How does an antibody hold a protein surface where aromatic side chains sit among both positive and negative charges? That was the problem posed by the strands and neighboring loop of an HPF/RaiA family ribosome-associated protein from Fulvivirga sp.

Target sequence: MKTIIEFVETARNEELETRVNEEVAKISERYDWITAAFVYFRKDNAAVGNCLCELEIRLPGNPIFIKESADNFNLAITKTIEAVKRQLEKRKEKLYHH

Starting antibody Fv: VH: QVQLQESGAELVRPGASVKLSCKASGYTFTDGIMNWVKQRPGQGLEWIGNIDTDDGDINYNQKFKDKATLTVDKSSNTAYIQLSSPTSEDSAVYYCTRQDANIQYWGQGTTLTVSA VL: DIQLTQSPALMSASPGEKVTMTCSASSSRPPTYWYQQKPRSSPKPWIYLVDELASGVPARFSGSGSGTSYSLTISSMEAEDAATYYCQQEYRGLYTFGGGTKLELK

Here is the predicted structure of the unmutated complex.
């Protein structure tokens, strides 16, 4: 499975890369039909909750797109991973009921 | 095998609304986002928009928001693009295309000619 | 928002020459695809996800890049490689196409 992480107009952070790679690897083990993951870190102009983590997952059928914001990138990752797991469970039911 | 079969060539007068179709087979139609792409003669590719074939959610390229209307008919596994008030600028080949995992599938294209 | 610029717009190469064309974006979008198109034909998927060759694509083709800059390379030009090549990027289901690079046989 290919995983690509981008820091869009914000400083690269190796600790965030390591964490999100670990989280995506765990997801890939549980949902072994995933074929690619794209992670984007960016900031917006909001006074609070301006750290964004976006995740796109490629899998059979339509991609899954998640976007979450928080006061820091680590919390944004947490929220993003929780959201994508819910979407992956729904997709798992659809794939296995076919 | 996945197939996207587009409707035949169309010749219309300016202002006469036209609807082009893309019939899908070889996969579960509601598992696909269908994209539409325009290519004028001798020009590049322009993305028009897409539609989620399950819930009908649509994304348009802003350039085409007032020109194109995307719809689906789940019962016939067919996606449609309707062009309002066609002008000569709308004369082009229109492609439907879908992504499945990392792979993209293209229809053969429909040529639309708008002439007086 | 995202502009996708292909360079050069037109180029020529003799059989056996190395060919490189580029696709530049104003923002990083790693889901980058390449298409080959010959006259009167639909675009054909050529390279997926930056560097993965589509089925049936000759091994002389390769893709590379990261961030805002991506390339398609032909290690040794063949006559059948004359075509127009388009790059395409995707962001949250939204597509952007480059303007194309027309490659002619010299």
């Amino acid at each position: 499975m290919k995983t690509i992480i981008e820091f869009v107009e914000t400083a690269r952070n190796e600790e965030l890369e390591t964490r999100v790679n670990e989280e995506v690897a765990k997801i890939s083990e549980r949902y072994d039909w995933i074929t690619a993951a794209f992670v984007y870190f960016r900031k917006d102009n909001a006074a609070v909750g301006n750290c964004l983590c976006e995740l796109e997952i490629r899998l059979p059928g339509n991609p899954i797109f998640i976007k979450e914001s928080a006061d820091n990138f680590n919390l944004a990752i947490t929220k993003t991973i929780e959201a994508v797991k819910r979407q992956l469970e729904k997709r798992k039911e659809k794939l296995y009921h076919h | 095998q996945v197939q996207l079969q587009e409707s035949g060539a169309e010749l219309v007068r300016p202002g006469a609304s036209v609807k082009l179709s893309c019939k899908a087979s070889g996969y579960t139609f509601t598992d696909g986002i269908m994209n539409w792409v325009k290519q004028r003669p001798g020009q590049g590719l322009e993305w028009i928009g897409n539609i989620d074939t399950d819930d009908g959610d649509i994304n348009y390229n802003q350039k085409f928001k007032d020109k194109a209307t995307l719809t689906v008919d789940k019962s016939s596994n067919t996606a449609y693009i309707q062009l309002s008030s066609p002008t000569s600028e709308d004369s082009a080949v229109y492609y439907c295309t879908r992504q499945d995992a990392n792979i993209q599938y293209w229809g053969q294209g429909t040529t639309l000619t708008v002439s007086a | 928002d995202i502009q996708l610029t292909q360079s050069p717009a037109l180029m020529s190469a003799s059989p056996g020459e190395k060919v490189t064309m580029t696709c530049s974006a104003s923002s990083s979008r790693p889901p980058t695809y390449w298409y080959q198109q010959k006259p009167r034909s639909s675009p054909k998927p050529w390279i997926y996800l930056v560097d993965e060759l589509a089925s049936g694509v000759p091994a002389r083709f390769s893709g590379s890049g990261s961030g805002t800059s991506y390339s398609l390379t032909i290690s040794s030009m063949e006559a059948e490689d004359a075509a127009t090549y388009y790059c395409q990027q995707e962001y949250r289901g939204l597509y952007t196409f480059g303007g194309g690079t027309k490659l002619e046989l010299k």

Every structure and change in binding described here was predicted, not measured. Numbering runs sequentially along each chain; antibody residues are labeled heavy or light, and unlabeled residues are the target's. Each mutant was built on the best design so far, the template, and compared with it.

## Mutant 1

Relative to the template, light L49W with light Y91G made the predicted interaction much weaker. In CDR-L2, light L49 had rested against K2 and F38, while light Y91 in CDR-L3 had hydrogen-bonded to E54. The mutant could not be placed reliably, so crowding by tryptophan and loss of the tyrosine's bond were only possible causes.

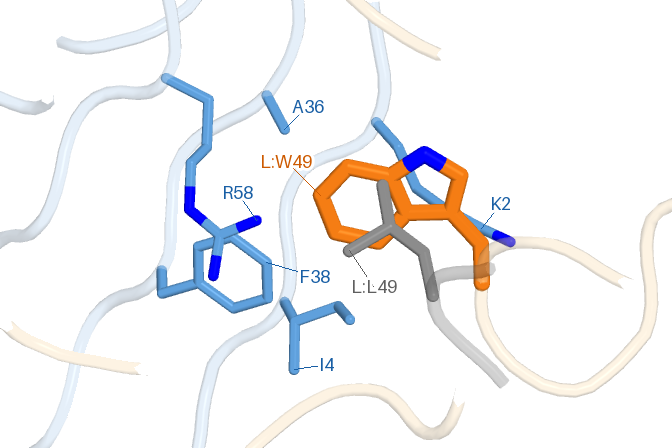
Light L49W beside K2 and F38, with the old side chain gray, the new one orange and target residues blue. Here and below, any dashes link polar atoms that lie close in one sampled model; a bond that most other predictions lack is treated as absent in the text.

## Mutant 2

The expected effect of light P31Y and light L49G on affinity was strongly detrimental. Light P31, in CDR-L1, had shared the F38 ring with light L49. No dependable arrangement emerged, but enlarging one side chain and deleting the other plausibly spoiled that nonpolar fit.

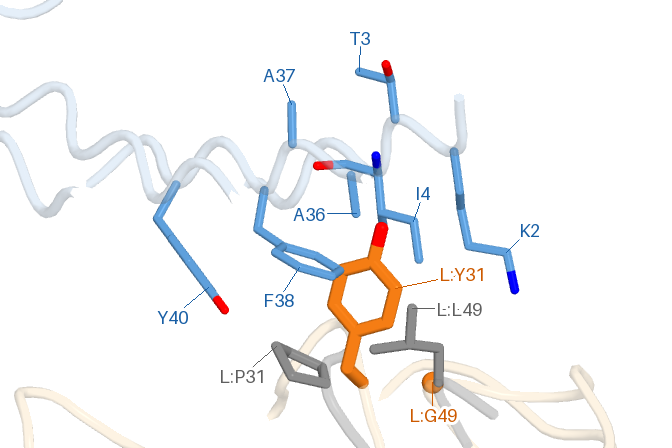
Light P31Y and L49G near I4 and F38, laid onto the template's pose.

## Mutant 3

The bottom line on heavy T30E with heavy N102R was poorer predicted binding. In CDR-H3, heavy N102 had hydrogen-bonded to T35, and arginine bonded to that residue's backbone. Heavy 30, in CDR-H1, went from grazing K94 to grazing H98. With contacts also gained elsewhere, the decline had no clear explanation.

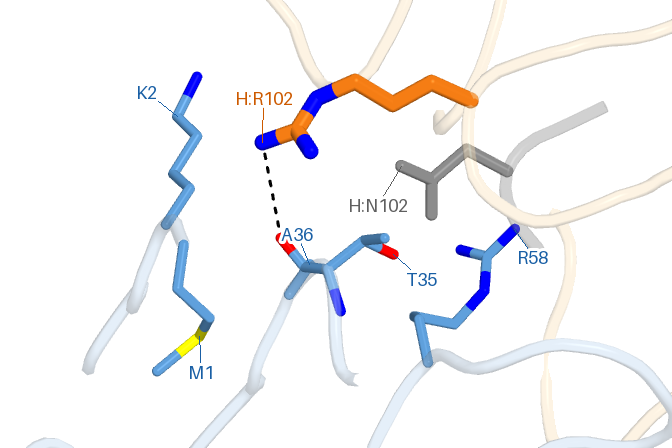
Heavy N102R near T35 and A36.

## Mutant 4

Heavy D31E and light R92K made the modeled interaction weaker than the template's. Heavy D31, in CDR-H1, had formed a salt bridge with K94 and a backbone hydrogen bond with N62; glutamate bonded to H98 instead. Light 92 stayed against F65, suggesting that the acid's extra length was the costlier change.

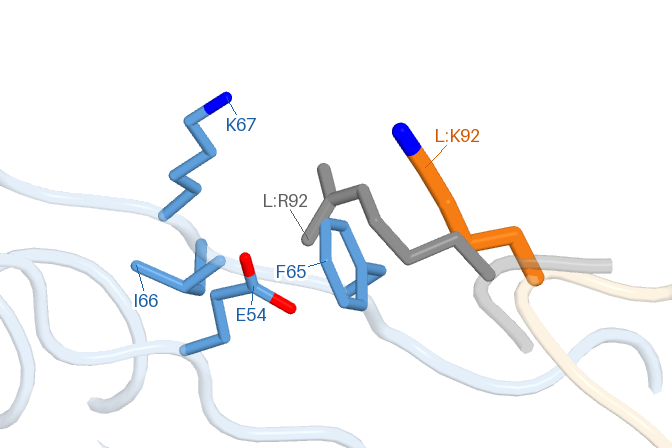
Light R92K near E54 and F65.

## Mutant 5

For predicted affinity, heavy G32S with heavy N102S was highly detrimental. Serine at heavy 102 lost the hydrogen bond to T35, perhaps because it was too short. Heavy 32, in CDR-H1, remained marginal, brushing G61 rather than N62.

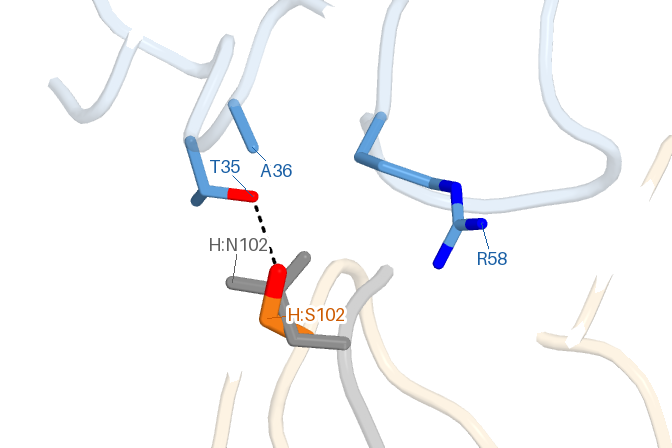
Heavy N102S near T35 and R58.

## Mutant 6

Heavy N102S with light Y91D came out with far poorer computed binding. The replacements removed the side chains bonded to T35 and E54, and no trustworthy complex resulted. Aspartate might also have been repelled by E54.

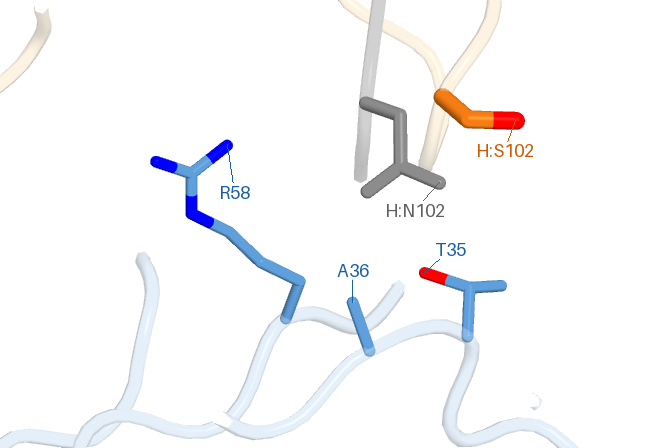
Heavy N102S beside T35, A36 and R58.

## Mutant 7

Against the template, light D51G and light E90L weakened the predicted interaction. Light D51 in CDR-L2 had formed a salt bridge with K2, as had light E90 in CDR-L3 with R58. Both vanished, along with light E52's bridge to K2. Removing a like charge near E56 apparently did not compensate.

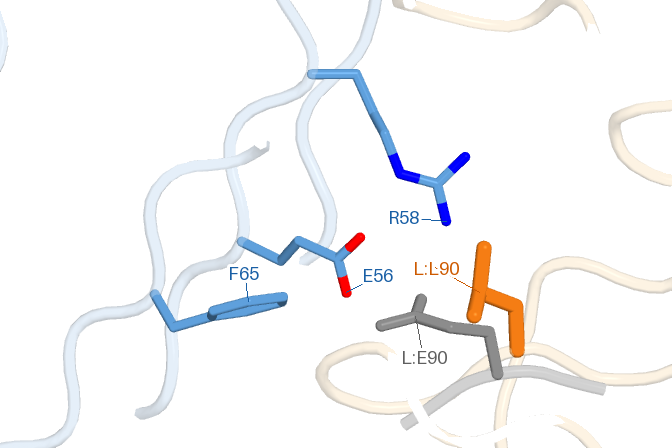
Light E90L near E56 and R58.

## Mutant 8

The modeled effect of heavy A101F and light R92N on affinity was severely detrimental. Heavy A101, in CDR-H3, had nestled against T35 and bonded backbone to backbone with L59, while light R92 had lain against F65. The mutant's placement was uncertain; a rigid ring may have fitted badly, and asparagine offered F65 less surface.

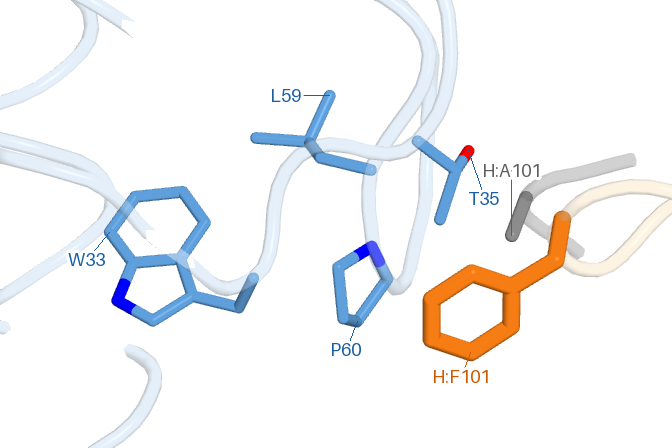
Heavy A101F near T35 and L59.

## Mutant 9

The verdict on heavy D31H with heavy Q99Y was poorer predicted binding. Histidine settled against L95, giving up the links to K94 and N62. In CDR-H3, tyrosine kept glutamine's hydrogen bond to R58 but not its packing. Either loss could have mattered.

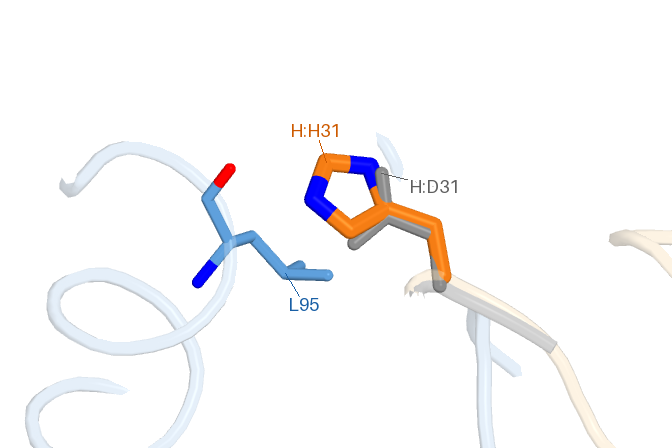
Heavy D31H beside L95, with the old binder laid onto the new pose.

## Mutant 10

Heavy A101I and heavy N102D made the computed interaction far weaker than the template's. Both original residues had touched T35, and the mutant found no convincing position. Isoleucine branches close to the backbone and aspartate lacks asparagine's hydrogen-bond donor, so either might have unsettled CDR-H3.

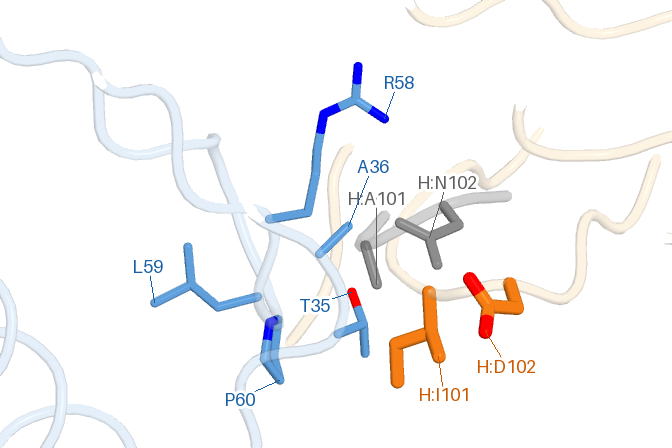
Heavy A101I and N102D near T35, R58 and L59.

## Mutant 11

Expected affinity suffered greatly with heavy G32K and light D51W. Tryptophan removed an acid paired with K2, while lysine put a long, charged chain where glycine had skimmed N62. Without a reliable model, both remained suspects.

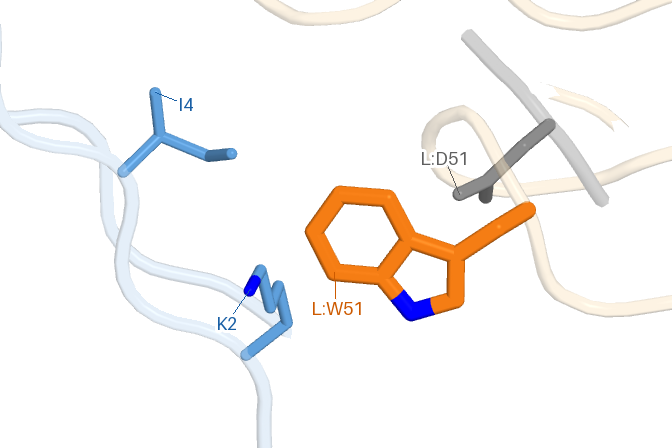
Light D51W near K2 and I4.

## Mutant 12

The bottom line on heavy D100N with light S28N was poorer modeled binding. Heavy 100, in CDR-H3, kept its hydrogen bond to the G61 backbone. In CDR-L1, however, light 28 lost its bond and packing with E6, and light P30 came away from Y40, making that loop the likelier cause.

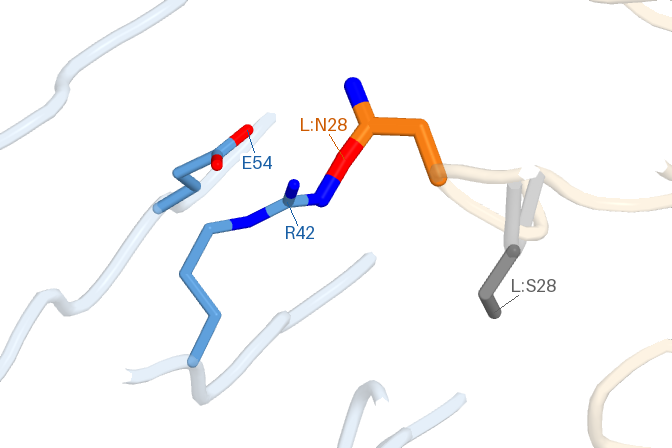
Light S28N with R42 and E54, the old binder laid onto the new pose.

## Mutant 13

Relative to the template, heavy T53L and light P30A made the predicted interaction stronger. Light P30 had leaned on I4, E6 and Y40. Alanine kept the I4 contact and formed a backbone hydrogen bond to Y40, possibly because it has the amide hydrogen that proline lacks. Heavy 53, in CDR-H2, made no lasting contact either way, though an indirect contribution was possible. Both replacements entered the template.

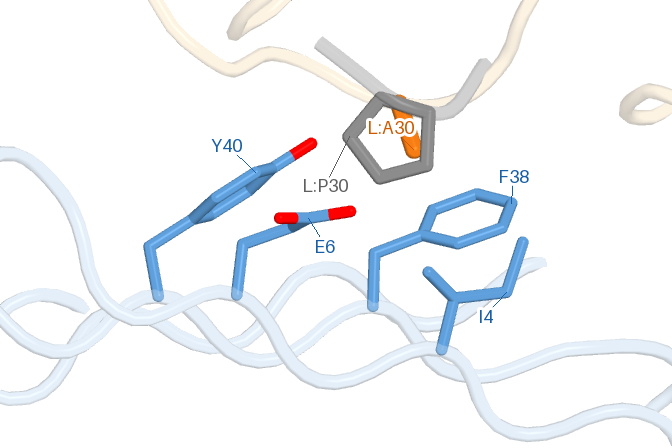
Light P30A among I4, E6 and Y40.

## Mutant 14

The computed effect of light R29V and light G93A on affinity was beneficial, and both were kept. Neither position engaged the target much before or after, but their neighbors adjusted. Light S28 gained a backbone hydrogen bond to R42, light P31 took over I4 from light A30, and light Y91 met F65, although light R92 lost a salt bridge to E54. The gain may have come from reseating CDR-L1 and CDR-L3.

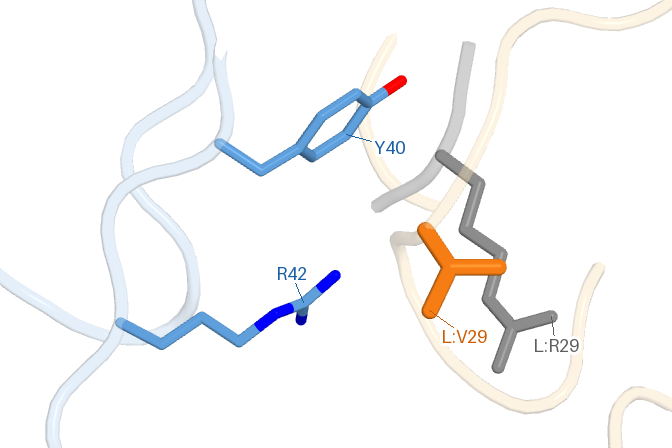
Light R29V near Y40 and R42.

## Mutant 15

Heavy D54T with heavy A101Q came out with improved predicted binding, and became the template. Locally, the contacts did not explain it: heavy 54, in CDR-H2, lost its salt bridge to K94, while heavy 101 lost its L59 bond and only grazed T35. Heavy D31 also gave up K94. New packing by heavy D31 on P60, and by heavy I33 and heavy D52 on G61, may have outweighed these losses.

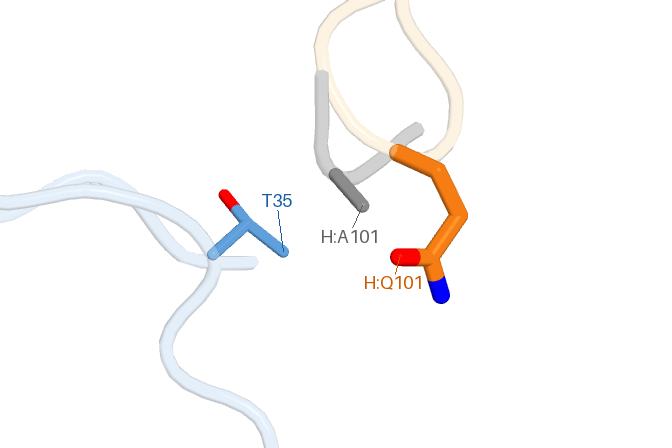
Heavy A101Q beside T35, with the old binder laid onto the new pose.

## Mutant 16

Compared with that template, heavy T30I and light S28R made the modeled interaction much weaker. Light S28 had touched V8 and bonded through its backbone to R42; arginine held neither, and nearby light-chain links to Y40 and I4 were lost. Heavy 30 lost only a glancing contact with H98, so disruption of CDR-L1 seemed the likelier cause.

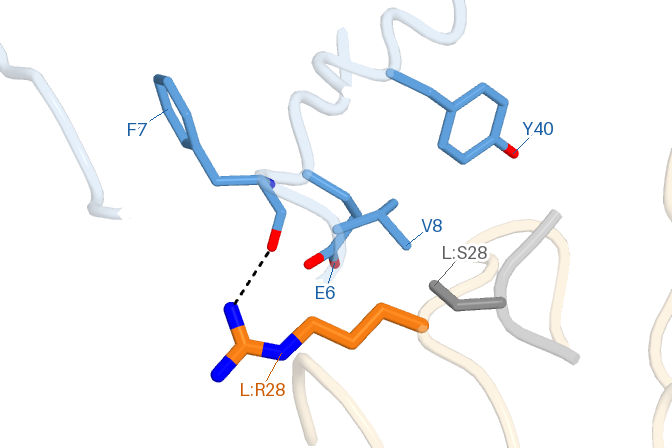
Light S28R near E6, V8 and Y40.

## Mutant 17

For expected affinity, heavy Q101E with light A30T was detrimental. Yet glutamate packed against T35, and threonine kept the Y40 bond while adding one to R58. The cost may have lain in the new charge or in CDR-L3, where light R92 lost its backbone bond to E56 and light A93 lost a contact it had by then made with P63.

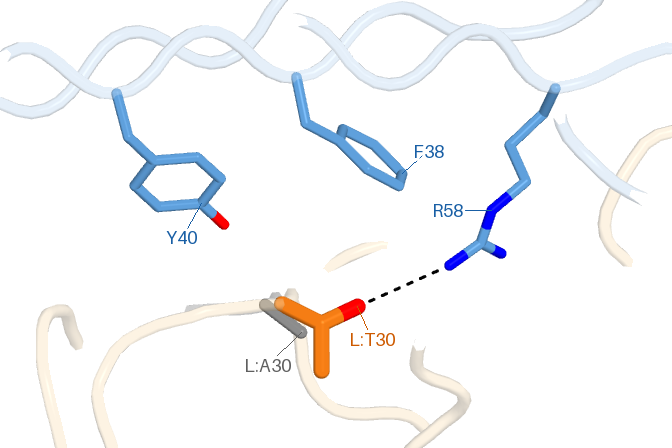
Light A30T near Y40 and R58.

## Mutant 18

The verdict on heavy I33Y with light A93G was far poorer predicted binding. In CDR-H1, isoleucine had covered G61 and N62, whereas tyrosine retained only N62. Glycine at light 93 lost P63. The antibody shifted, gaining polar contacts but shedding packing on P60 and G61, which suggested that a close fit to this loop mattered more.

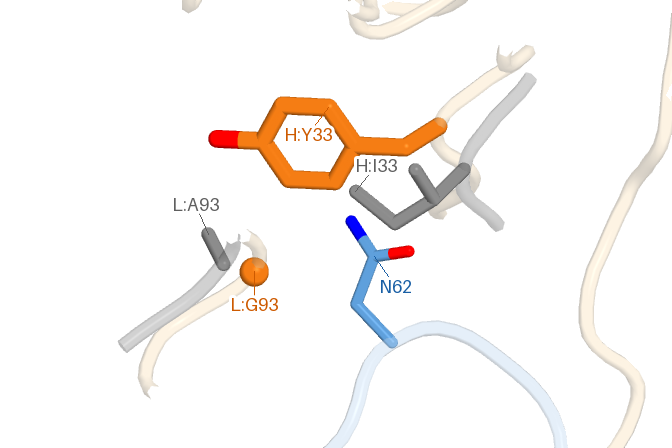
Heavy I33Y and light A93G with N62, the old binder laid onto the new pose.

## What this target wants

The best design was mutant 15, carrying heavy T53L, D54T and A101Q with light R29V, P30A and G93A. Its interface was modeled with confidence, and its predicted binding was far better than the starting antibody's.

Final sequence: VH: QVQLQESGAELVRPGASVKLSCKASGYTFTDGIMNWVKQRPGQGLEWIGNIDLTDGDINYNQKFKDKATLTVDKSSNTAYIQLSSPTSEDSAVYYCTRQDQNIQYWGQGTTLTVSA VL: DIQLTQSPALMSASPGEKVTMTCSASSSVAPTYWYQQKPRSSPKPWIYLVDELASGVPARFSGSGSGTSYSLTISSMEAEDAATYYCQQEYRALYTFGGGTKLELK

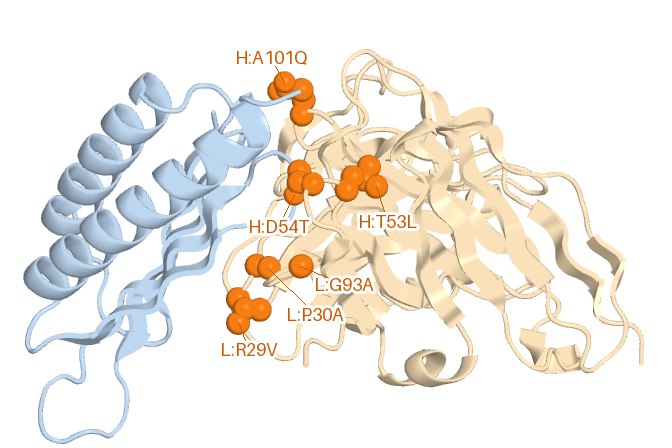
The final complex, with the target pale blue, the binder pale orange and side chains changed from the start as orange spheres.

Because replacements came in pairs, preferences at single positions remained inferences. Along the target's strands, the predictions favored acids at light 51 and 52 for K2 and at light 90 for R58, with nonpolar light P31 and light L49 on F38. They favored small residues in CDR-L1, serine at light 28 and alanine at light 30, whose backbones bonded to R42 and Y40. Asparagine at heavy 102 suited T35.

Around the loop from P60 to P63, they favored close packing by heavy D31, heavy I33, heavy D52 and light A93, with light Y91 and light R92 on nearby F65. Heavy D57 bonded to N62, and heavy D55 supplied the salt bridge to K94.

The predictions argued against removing the acids facing K2 and R58, enlarging light 28 or heavy 33, replacing light L49 or heavy N102, and putting bulky hydrophobic side chains at heavy 101, where flexible, neutral glutamine was accommodated.